Substitutions in an antibody Fv against a CENP-V/GFA domain-containing protein

The target is a CENP-V/GFA domain-containing protein from Pseudomonadota; such domains are typically small, zinc-binding folds. The binder is an antibody Fv, a paired heavy-chain and light-chain variable domain. Structures and outcomes alike are computed predictions of interface quality, with no experimental backing.

Target sequence: MHIDGQCHCGQITFEAEIDPETVSVCHCRDCQTLTGSPFRVTAICTKADVKLTAGTPRIYGKRGDNGRMRFQHFCADCGSPLFTSGEGDQEDDWGIRWGSIRQRDKLRPVRQIWCQSAAVWIDAVPLLAGRPQD

Starting design: VH: EVQLQQSGPELVKPGASVKISCKTSGYDLSLAIIYWVKQSLGKSLEWIGGNNIAFDQITYKQFFKGKATLTVDKSSSTAYMELRSLTSEDSAVYYCARLDPHPELLGNFWGQGTSVTVSS VL: DIVMTQSQKFMSTSVGDRVSVTCKSSQNVGKTVAWYQQKPGQSPKALIYSASSRYSGVPDHFTGSGSGTDFTLTISNVQSADLAEYFCQQDYRYPWTFGGGTKLEIK

Predicted complex (target, then binder):
């Protein structure tokens, strides 16, 4: 599936080839902090699947529990997260942040991981009082 | 500190090819962008192309497609630009530069330049 | 390609003065502009990224400003060591492009 996307301010744009069946949710606490959300939604792909079309992301590196660096690519102007990538033998292991994909309404999560860290209230969200607009 | 050491001056005949090396020191290249710039005598800087290594993405200015070929050898931390089918219009100083978006090495560092002289 | 225009090719100033080097892009590039200094006989040195952010080690008398299409490098309290040519550059879209340069002459 061919997709395109951007950061919120539009200064960084990209194209990619993704498999919709790779879209996943992660509930881990690092993902919660890095996204500012109860879970991360990411399309999994390889380094070769992604192409920048404008701008250059800033990179933040963090060592995971296995001692490997995981890189977060983001827009330094608006703060939008865009990609994750790995180090060394994980260099081809990439993720695209679902919220930055223009076609995201066609991309539904097919699995979830780190459910033991899921927000205890995640199942209650549909039951909250809601308004169609602010 | 990141330093870029370019190969020495080239004096060549029309039709020949040259391959300019750009050896970097400091951090690993895996997240860097290596780009190349032409400067003819008394003229401005002209971007030739770049290799965004994190994305395996090589881009050329249209005029330099077919003229320049950019490669990188990560194991030796060396980037290369090959210029082919040289003419007198290719006589210039050629710079390599390294842009590092990584927070520990946020920088934009330039080599010393390589003079290429094409004499008929 | 995005054209970067530096309308002044030469500027003359004195030590202690304030000078502004201007740069205009042919289309909106947001803040994705860099500034470079090239002293005579030397390679370029990057001064500014993202229109206004200084690279490490760049003196604070260099100030970048602007967004969209109009950009300025301001040199306050000009020093004799600031004798150089100054280039703007957009890194918004490929191919990246440079301005024509502005040569600063110190009286």

Numbering runs sequentially along each chain as shown, not by an antibody scheme. The site is mostly strand surface, including target V50 to A54 and R58 to G61, with F71, H73, F83 and W94 adding nonpolar and aromatic surface. Target K47, K51 and R58 bring positive charge, while the loops contribute C9 to Q11, G55 to P57, D77 and E91. In the starting design the heavy chain covers most of this surface and the light chain sits over target Q11, A54 and G55. Each variant below is compared with the parent, the best design at that point.

1. The first variant carries light-chain T32→N in CDR-L1, where T32 packs against target Q11. Against the parent, T32→N likely ties on binding, and the parent stays. N32 hydrogen-bonds to target Q11 instead of packing on it. One polar contact probably stands in for the other.

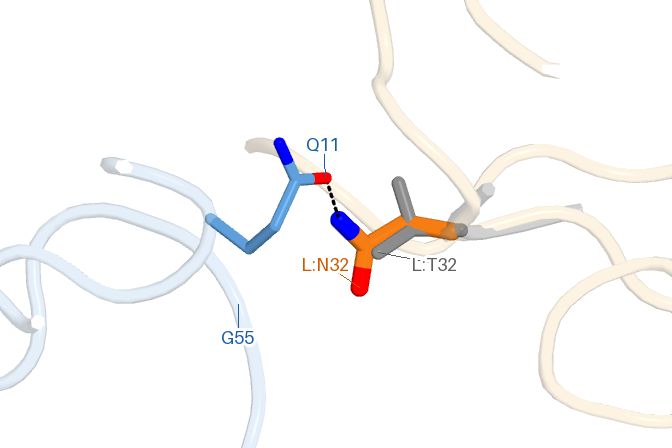
Light-chain T32→N with target Q11 and G55; the old side chain is gray, the new one orange and the target's residues blue. Only one of the repeated predictions is pictured each time, with dashes for its possible hydrogen bonds; the description keeps to bonds found in a majority of the models.

2. This variant combines heavy-chain L31→V, heavy-chain F55→W and light-chain G30→A. L31 packs on target I59 and F71; F55 sits among target V50, L52, H73, F83 and W94; G30 makes only slight contact with target Q11. Together the substitutions may render the binder far less potent at binding the target, relative to the parent, which is kept. The model no longer places any of the three residues with confidence. Tryptophan may be too large for the space F55 fills, but the variant cannot separate the three effects.

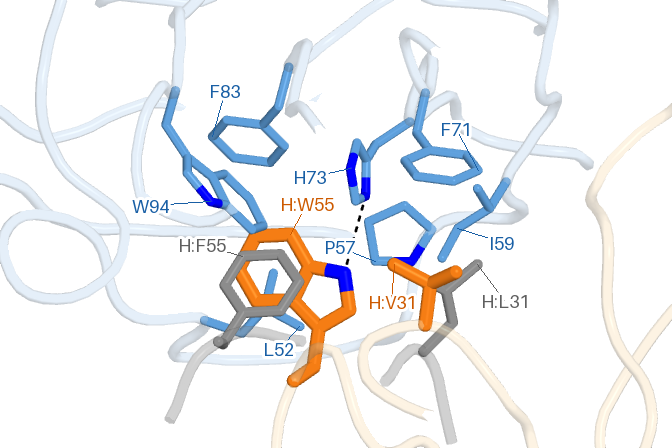
Heavy-chain F55→W and L31→V with target L52, P57, I59, F71, H73, F83 and W94.

3. Here the substitution is heavy-chain Q57→L in CDR-H2. Q57 packs on target K51 and L52, and its side chain hydrogen-bonds to the backbone of L52. Summed up in a word, Q57→L is predicted to be worse, and by a wide margin; the parent stays. L57 has no confidently modelled position. Leucine is close to glutamine in size but cannot form the side-chain hydrogen bond, which is the likeliest reason for the loss.

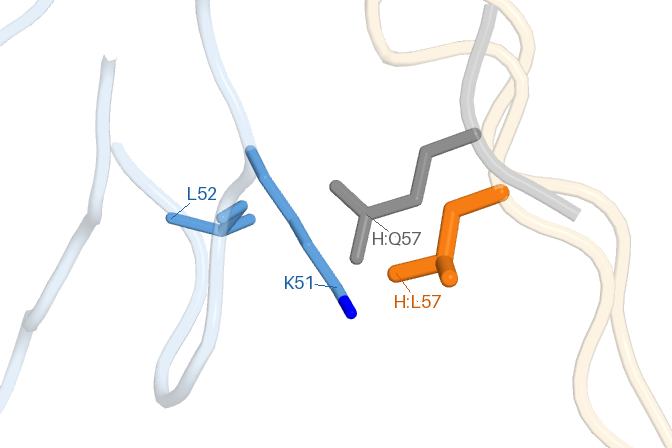
Heavy-chain Q57→L with target K51 and L52.

4. Heavy-chain P101→R changes a CDR-H3 residue that packs on target I59 and also pairs with it backbone to backbone. Against the parent, P101→R likely ties on binding, so the parent is unchanged. R101 keeps the backbone hydrogen bond and loses the packing. The backbone link, which does not depend on the side chain, may be the larger part of this contact.

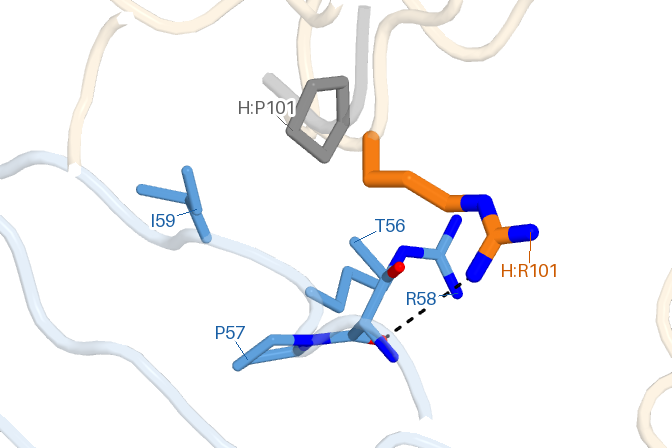
Heavy-chain P101→R with target T56, P57, R58 and I59.

5. Three substitutions come together: heavy-chain L106→F, light-chain Y49→T and light-chain Y92→S. L106 packs on target R58, and Y49 grazes the same residue. Y92 packs on target Q11 and A54 and shares a backbone hydrogen bond with G55. The set may render the binder, relative to the parent, about equally potent at binding the target, and the parent stays. F106 still packs on R58, T49 makes no lasting contact, and S92 keeps only the backbone bond. The lost tyrosine contacts may matter little, though effects that cancel cannot be excluded.

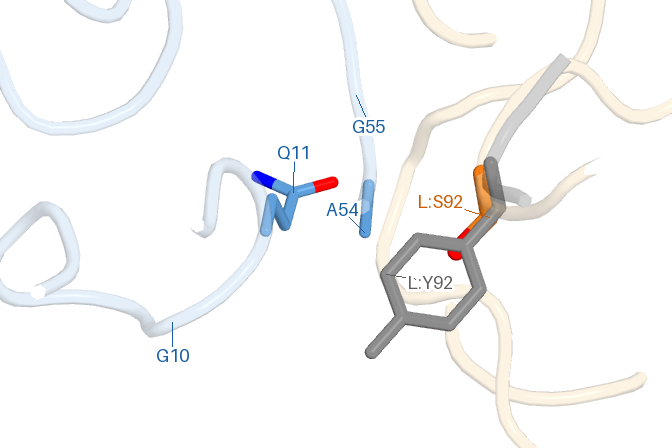
Light-chain Y92→S with target G10, Q11, A54 and G55.

6. This variant joins heavy-chain F55→L, light-chain T32→A and light-chain Y94→N. F55 fills the same nonpolar and aromatic surface as before, T32 packs on target Q11, and Y94 lightly meets target L52. In a word, the combination is predicted to be worse, and the parent stays. None of the three new residues is confidently placed. Leucine lacks the aromatic ring that suits target F83 and W94, a plausible cause, but the blame cannot be assigned.

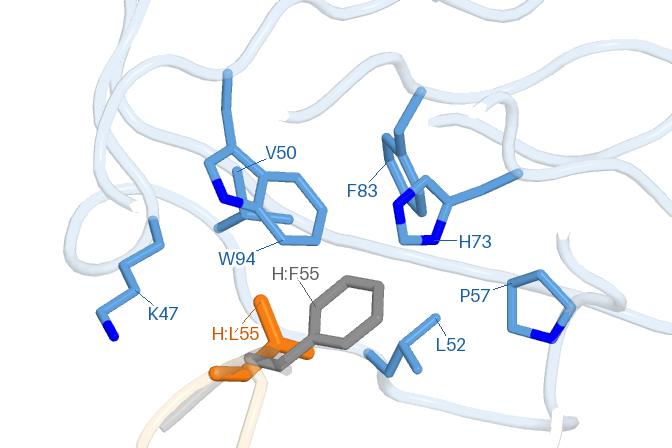
Heavy-chain F55→L with target K47, V50, L52, P57, H73, F83 and W94.

7. Light-chain G30→F puts an aromatic side chain in CDR-L1, where G30 scarcely reaches target Q11. Against the parent, G30→F likely wins on binding, and it becomes the new parent. F30 packs on target G10 and Q11. Nearby, light-chain K31 gives up its backbone hydrogen bond to Q11 and forms a salt bridge with target D77. The larger side chain probably helps by covering surface that glycine leaves open.

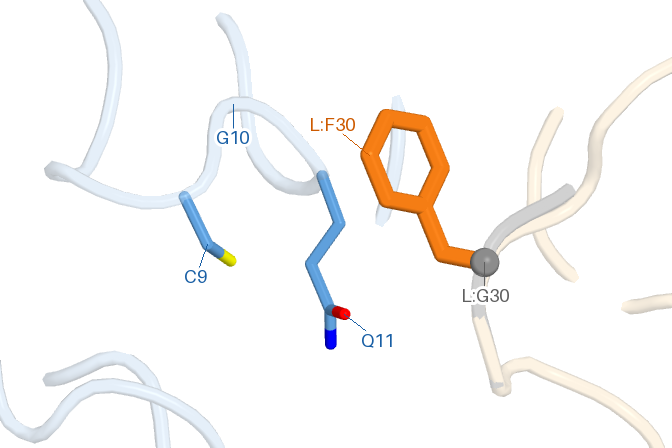
Light-chain G30→F with target C9, G10 and Q11.

8. The substitution is heavy-chain H102→A in CDR-H3. In the parent, H102 packs on target I59, and its side chain hydrogen-bonds to the backbone of G61. H102→A may render the binder, relative to the parent, equally potent at binding the target, and the parent stays. A102 keeps only a light touch on I59. The histidine's contacts therefore seem to add little to the predicted binding, for reasons the contacts do not show.

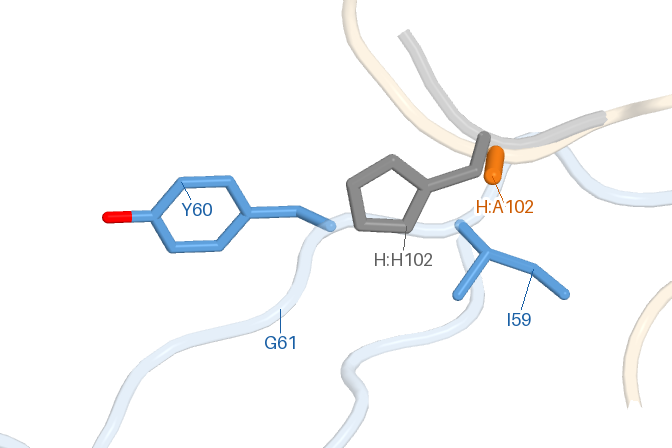
Heavy-chain H102→A with target I59, Y60 and G61.

9. Light-chain Y92→Q returns to the CDR-L3 position that packs on target Q11 and A54 and pairs through its backbone with G55. In a word, Y92→Q is predicted to be neutral, and the parent stays. Q92 keeps the G55 bond, still packs on Q11 and adds a side-chain hydrogen bond to the Q11 backbone, while the salt bridge between light-chain K31 and target D77 disappears. The gain and the loss may offset each other.

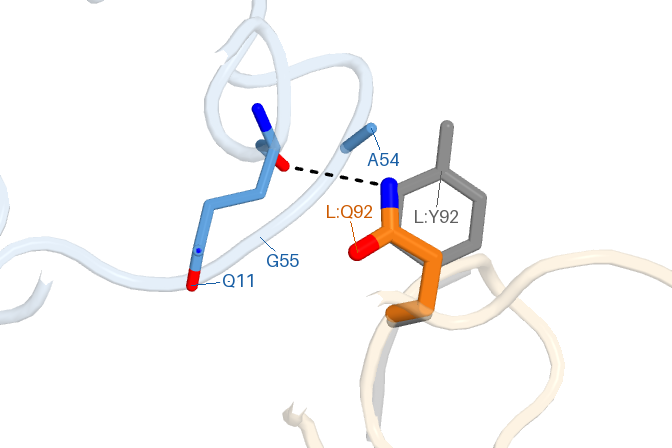
Light-chain Y92→Q with target Q11, A54 and G55.

10. Heavy-chain P103→S alters a CDR-H3 residue that packs on target I59 and Y60. Against the parent, P103→S likely wins on binding, and it is carried forward as the new parent. S103 hydrogen-bonds to the backbone of target I59 through both its own backbone and its side chain. Proline has no backbone N–H and no polar side chain, so the added hydrogen bonding is the probable reason.

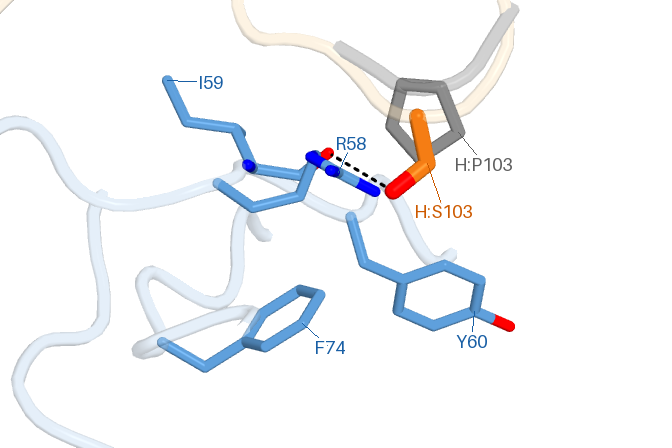
Heavy-chain P103→S with target R58, I59, Y60 and F74.

11. This variant combines heavy-chain A54→V, heavy-chain L105→F and light-chain Y92→N. A54 only brushes target K47 and W94, L105 has no steady contact, and Y92 packs on target Q11 and A54 besides its backbone bond to G55. The set may render the binder, relative to the parent, more potent at binding the target, and it becomes the new parent. V54 packs on target I59 and W94, and its backbone hydrogen-bonds to K47. F105 still touches nothing steadily, and N92 keeps only the backbone bond. Heavy-chain F55 also gains target P57, while heavy-chain L31 loses I59. The added nonpolar bulk of V54 is the likeliest source of the gain, but no variant isolates it.

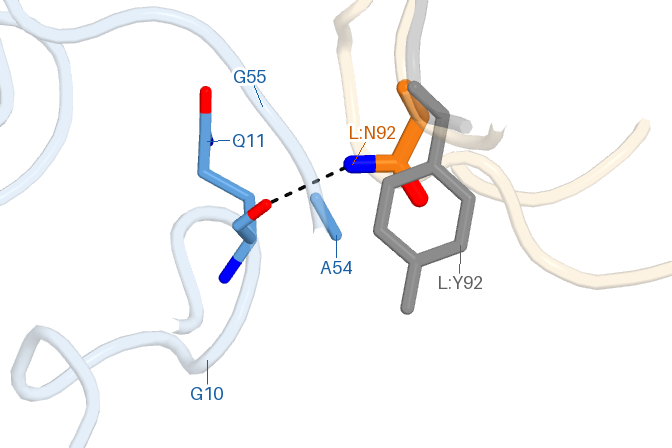
Light-chain Y92→N with target G10, Q11, A54 and G55.

12. Light-chain Y94→D changes a CDR-L3 residue that lightly touches target L52 and T53. In a word, Y94→D is predicted to be neutral, and the parent stays. D94 makes no steady contact, while heavy-chain L31 packs on target I59 again. A side chain with so little contact probably has little to lose.

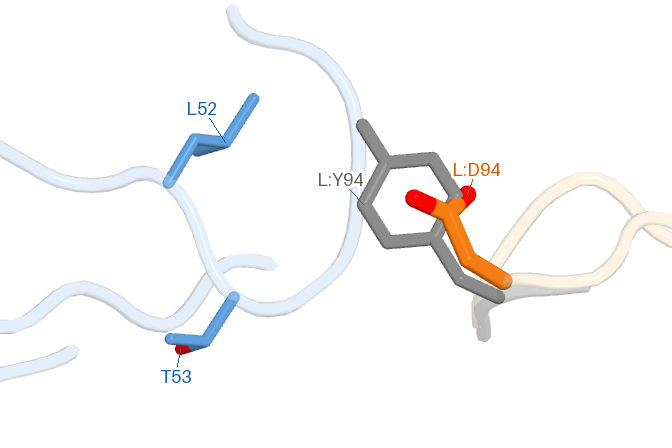
Light-chain Y94→D with target L52 and T53.

13. Heavy-chain P101→E revisits the residue that packs on target I59 and pairs with it through the backbone. Against the parent, P101→E likely ties on binding, so the parent is unchanged. E101 keeps the backbone bond, packs on target T56 and forms a salt bridge with R58, an expected match of opposite charges. Why the added salt bridge brings no predicted gain is not clear from the contacts; the lost packing on I59 may offset it.

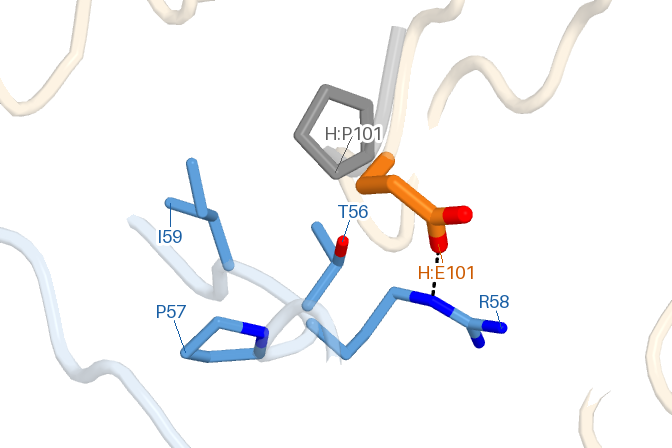
Heavy-chain P101→E with target T56, P57, R58 and I59.

14. The substitution is heavy-chain F55→P, made alone. F55 packs on target V50, L52, P57, F83 and W94. F55→P may render the binder, relative to the parent, less potent at binding the target, and the parent stays. P55 reaches only W94. Heavy-chain V54 loses target I59, although heavy-chain L31 regains it. Proline is smaller and not aromatic, so it probably leaves much of this surface uncovered.

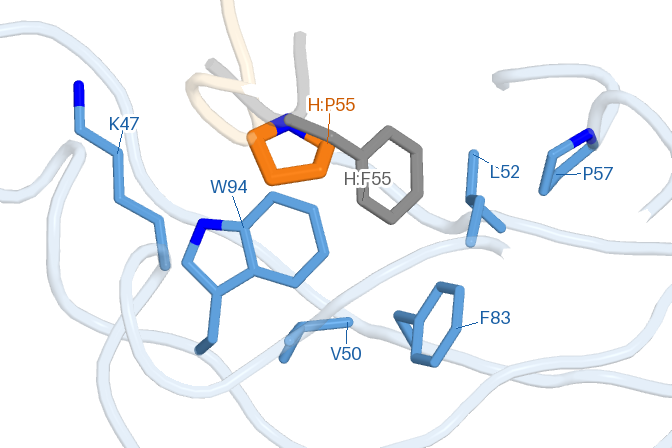
Heavy-chain F55→P with target K47, V50, L52, P57, F83 and W94.

The best design overall is the parent that stands after the last variant. It carries heavy-chain A54→V, P103→S and L105→F with light-chain G30→F and Y92→N, and is predicted to bind far better than the starting design.

Final design: VH: EVQLQQSGPELVKPGASVKISCKTSGYDLSLAIIYWVKQSLGKSLEWIGGNNIVFDQITYKQFFKGKATLTVDKSSSTAYMELRSLTSEDSAVYYCARLDPHSEFLGNFWGQGTSVTVSS VL: DIVMTQSQKFMSTSVGDRVSVTCKSSQNVFKTVAWYQQKPGQSPKALIYSASSRYSGVPDHFTGSGSGTDFTLTISNVQSADLAEYFCQQDNRYPWTFGGGTKLEIK

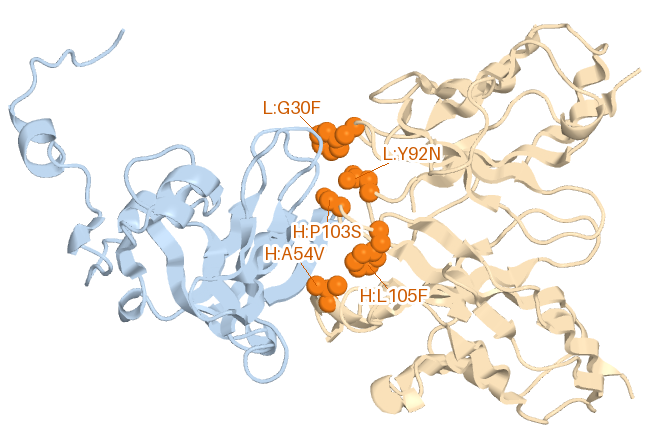
The whole final complex, with the target pale blue, the binder pale orange and the side chains that differ from the start as orange spheres.

What this target wants, as far as the predictions show, is a heavy chain that carries the core of the interface. Heavy-chain position 55 favors phenylalanine, an aromatic side chain that fills the surface around target V50, L52, F83 and W94. Proline there is predicted to be worse on its own, and leucine and tryptophan appear only in losing combinations. Position 57 favors glutamine, whose side chain can hydrogen-bond to the L52 backbone; a purely nonpolar replacement is best avoided. Position 103 favors a small polar residue, serine, that hydrogen-bonds to the I59 backbone. Valine at position 54 looks favorable beside I59 and W94, though it was tried only in company.

On the light chain, position 30 favors a large aromatic side chain over target G10 and Q11. Other positions are more tolerant. Heavy-chain 101 accepts proline, arginine or glutamate while its backbone bond to I59 persists, and heavy-chain 102 accepts alanine. Light-chain 92 keeps its backbone bond to G55 with every residue tried, so its side chain appears to matter less. Charge deserves care: heavy-chain D56 suits target K47, whereas heavy-chain K74 pairs with target E91 but lies close to the like-charged K47. The predictions favor filling the nonpolar surface and keeping the backbone hydrogen bonds over adding charge for its own sake.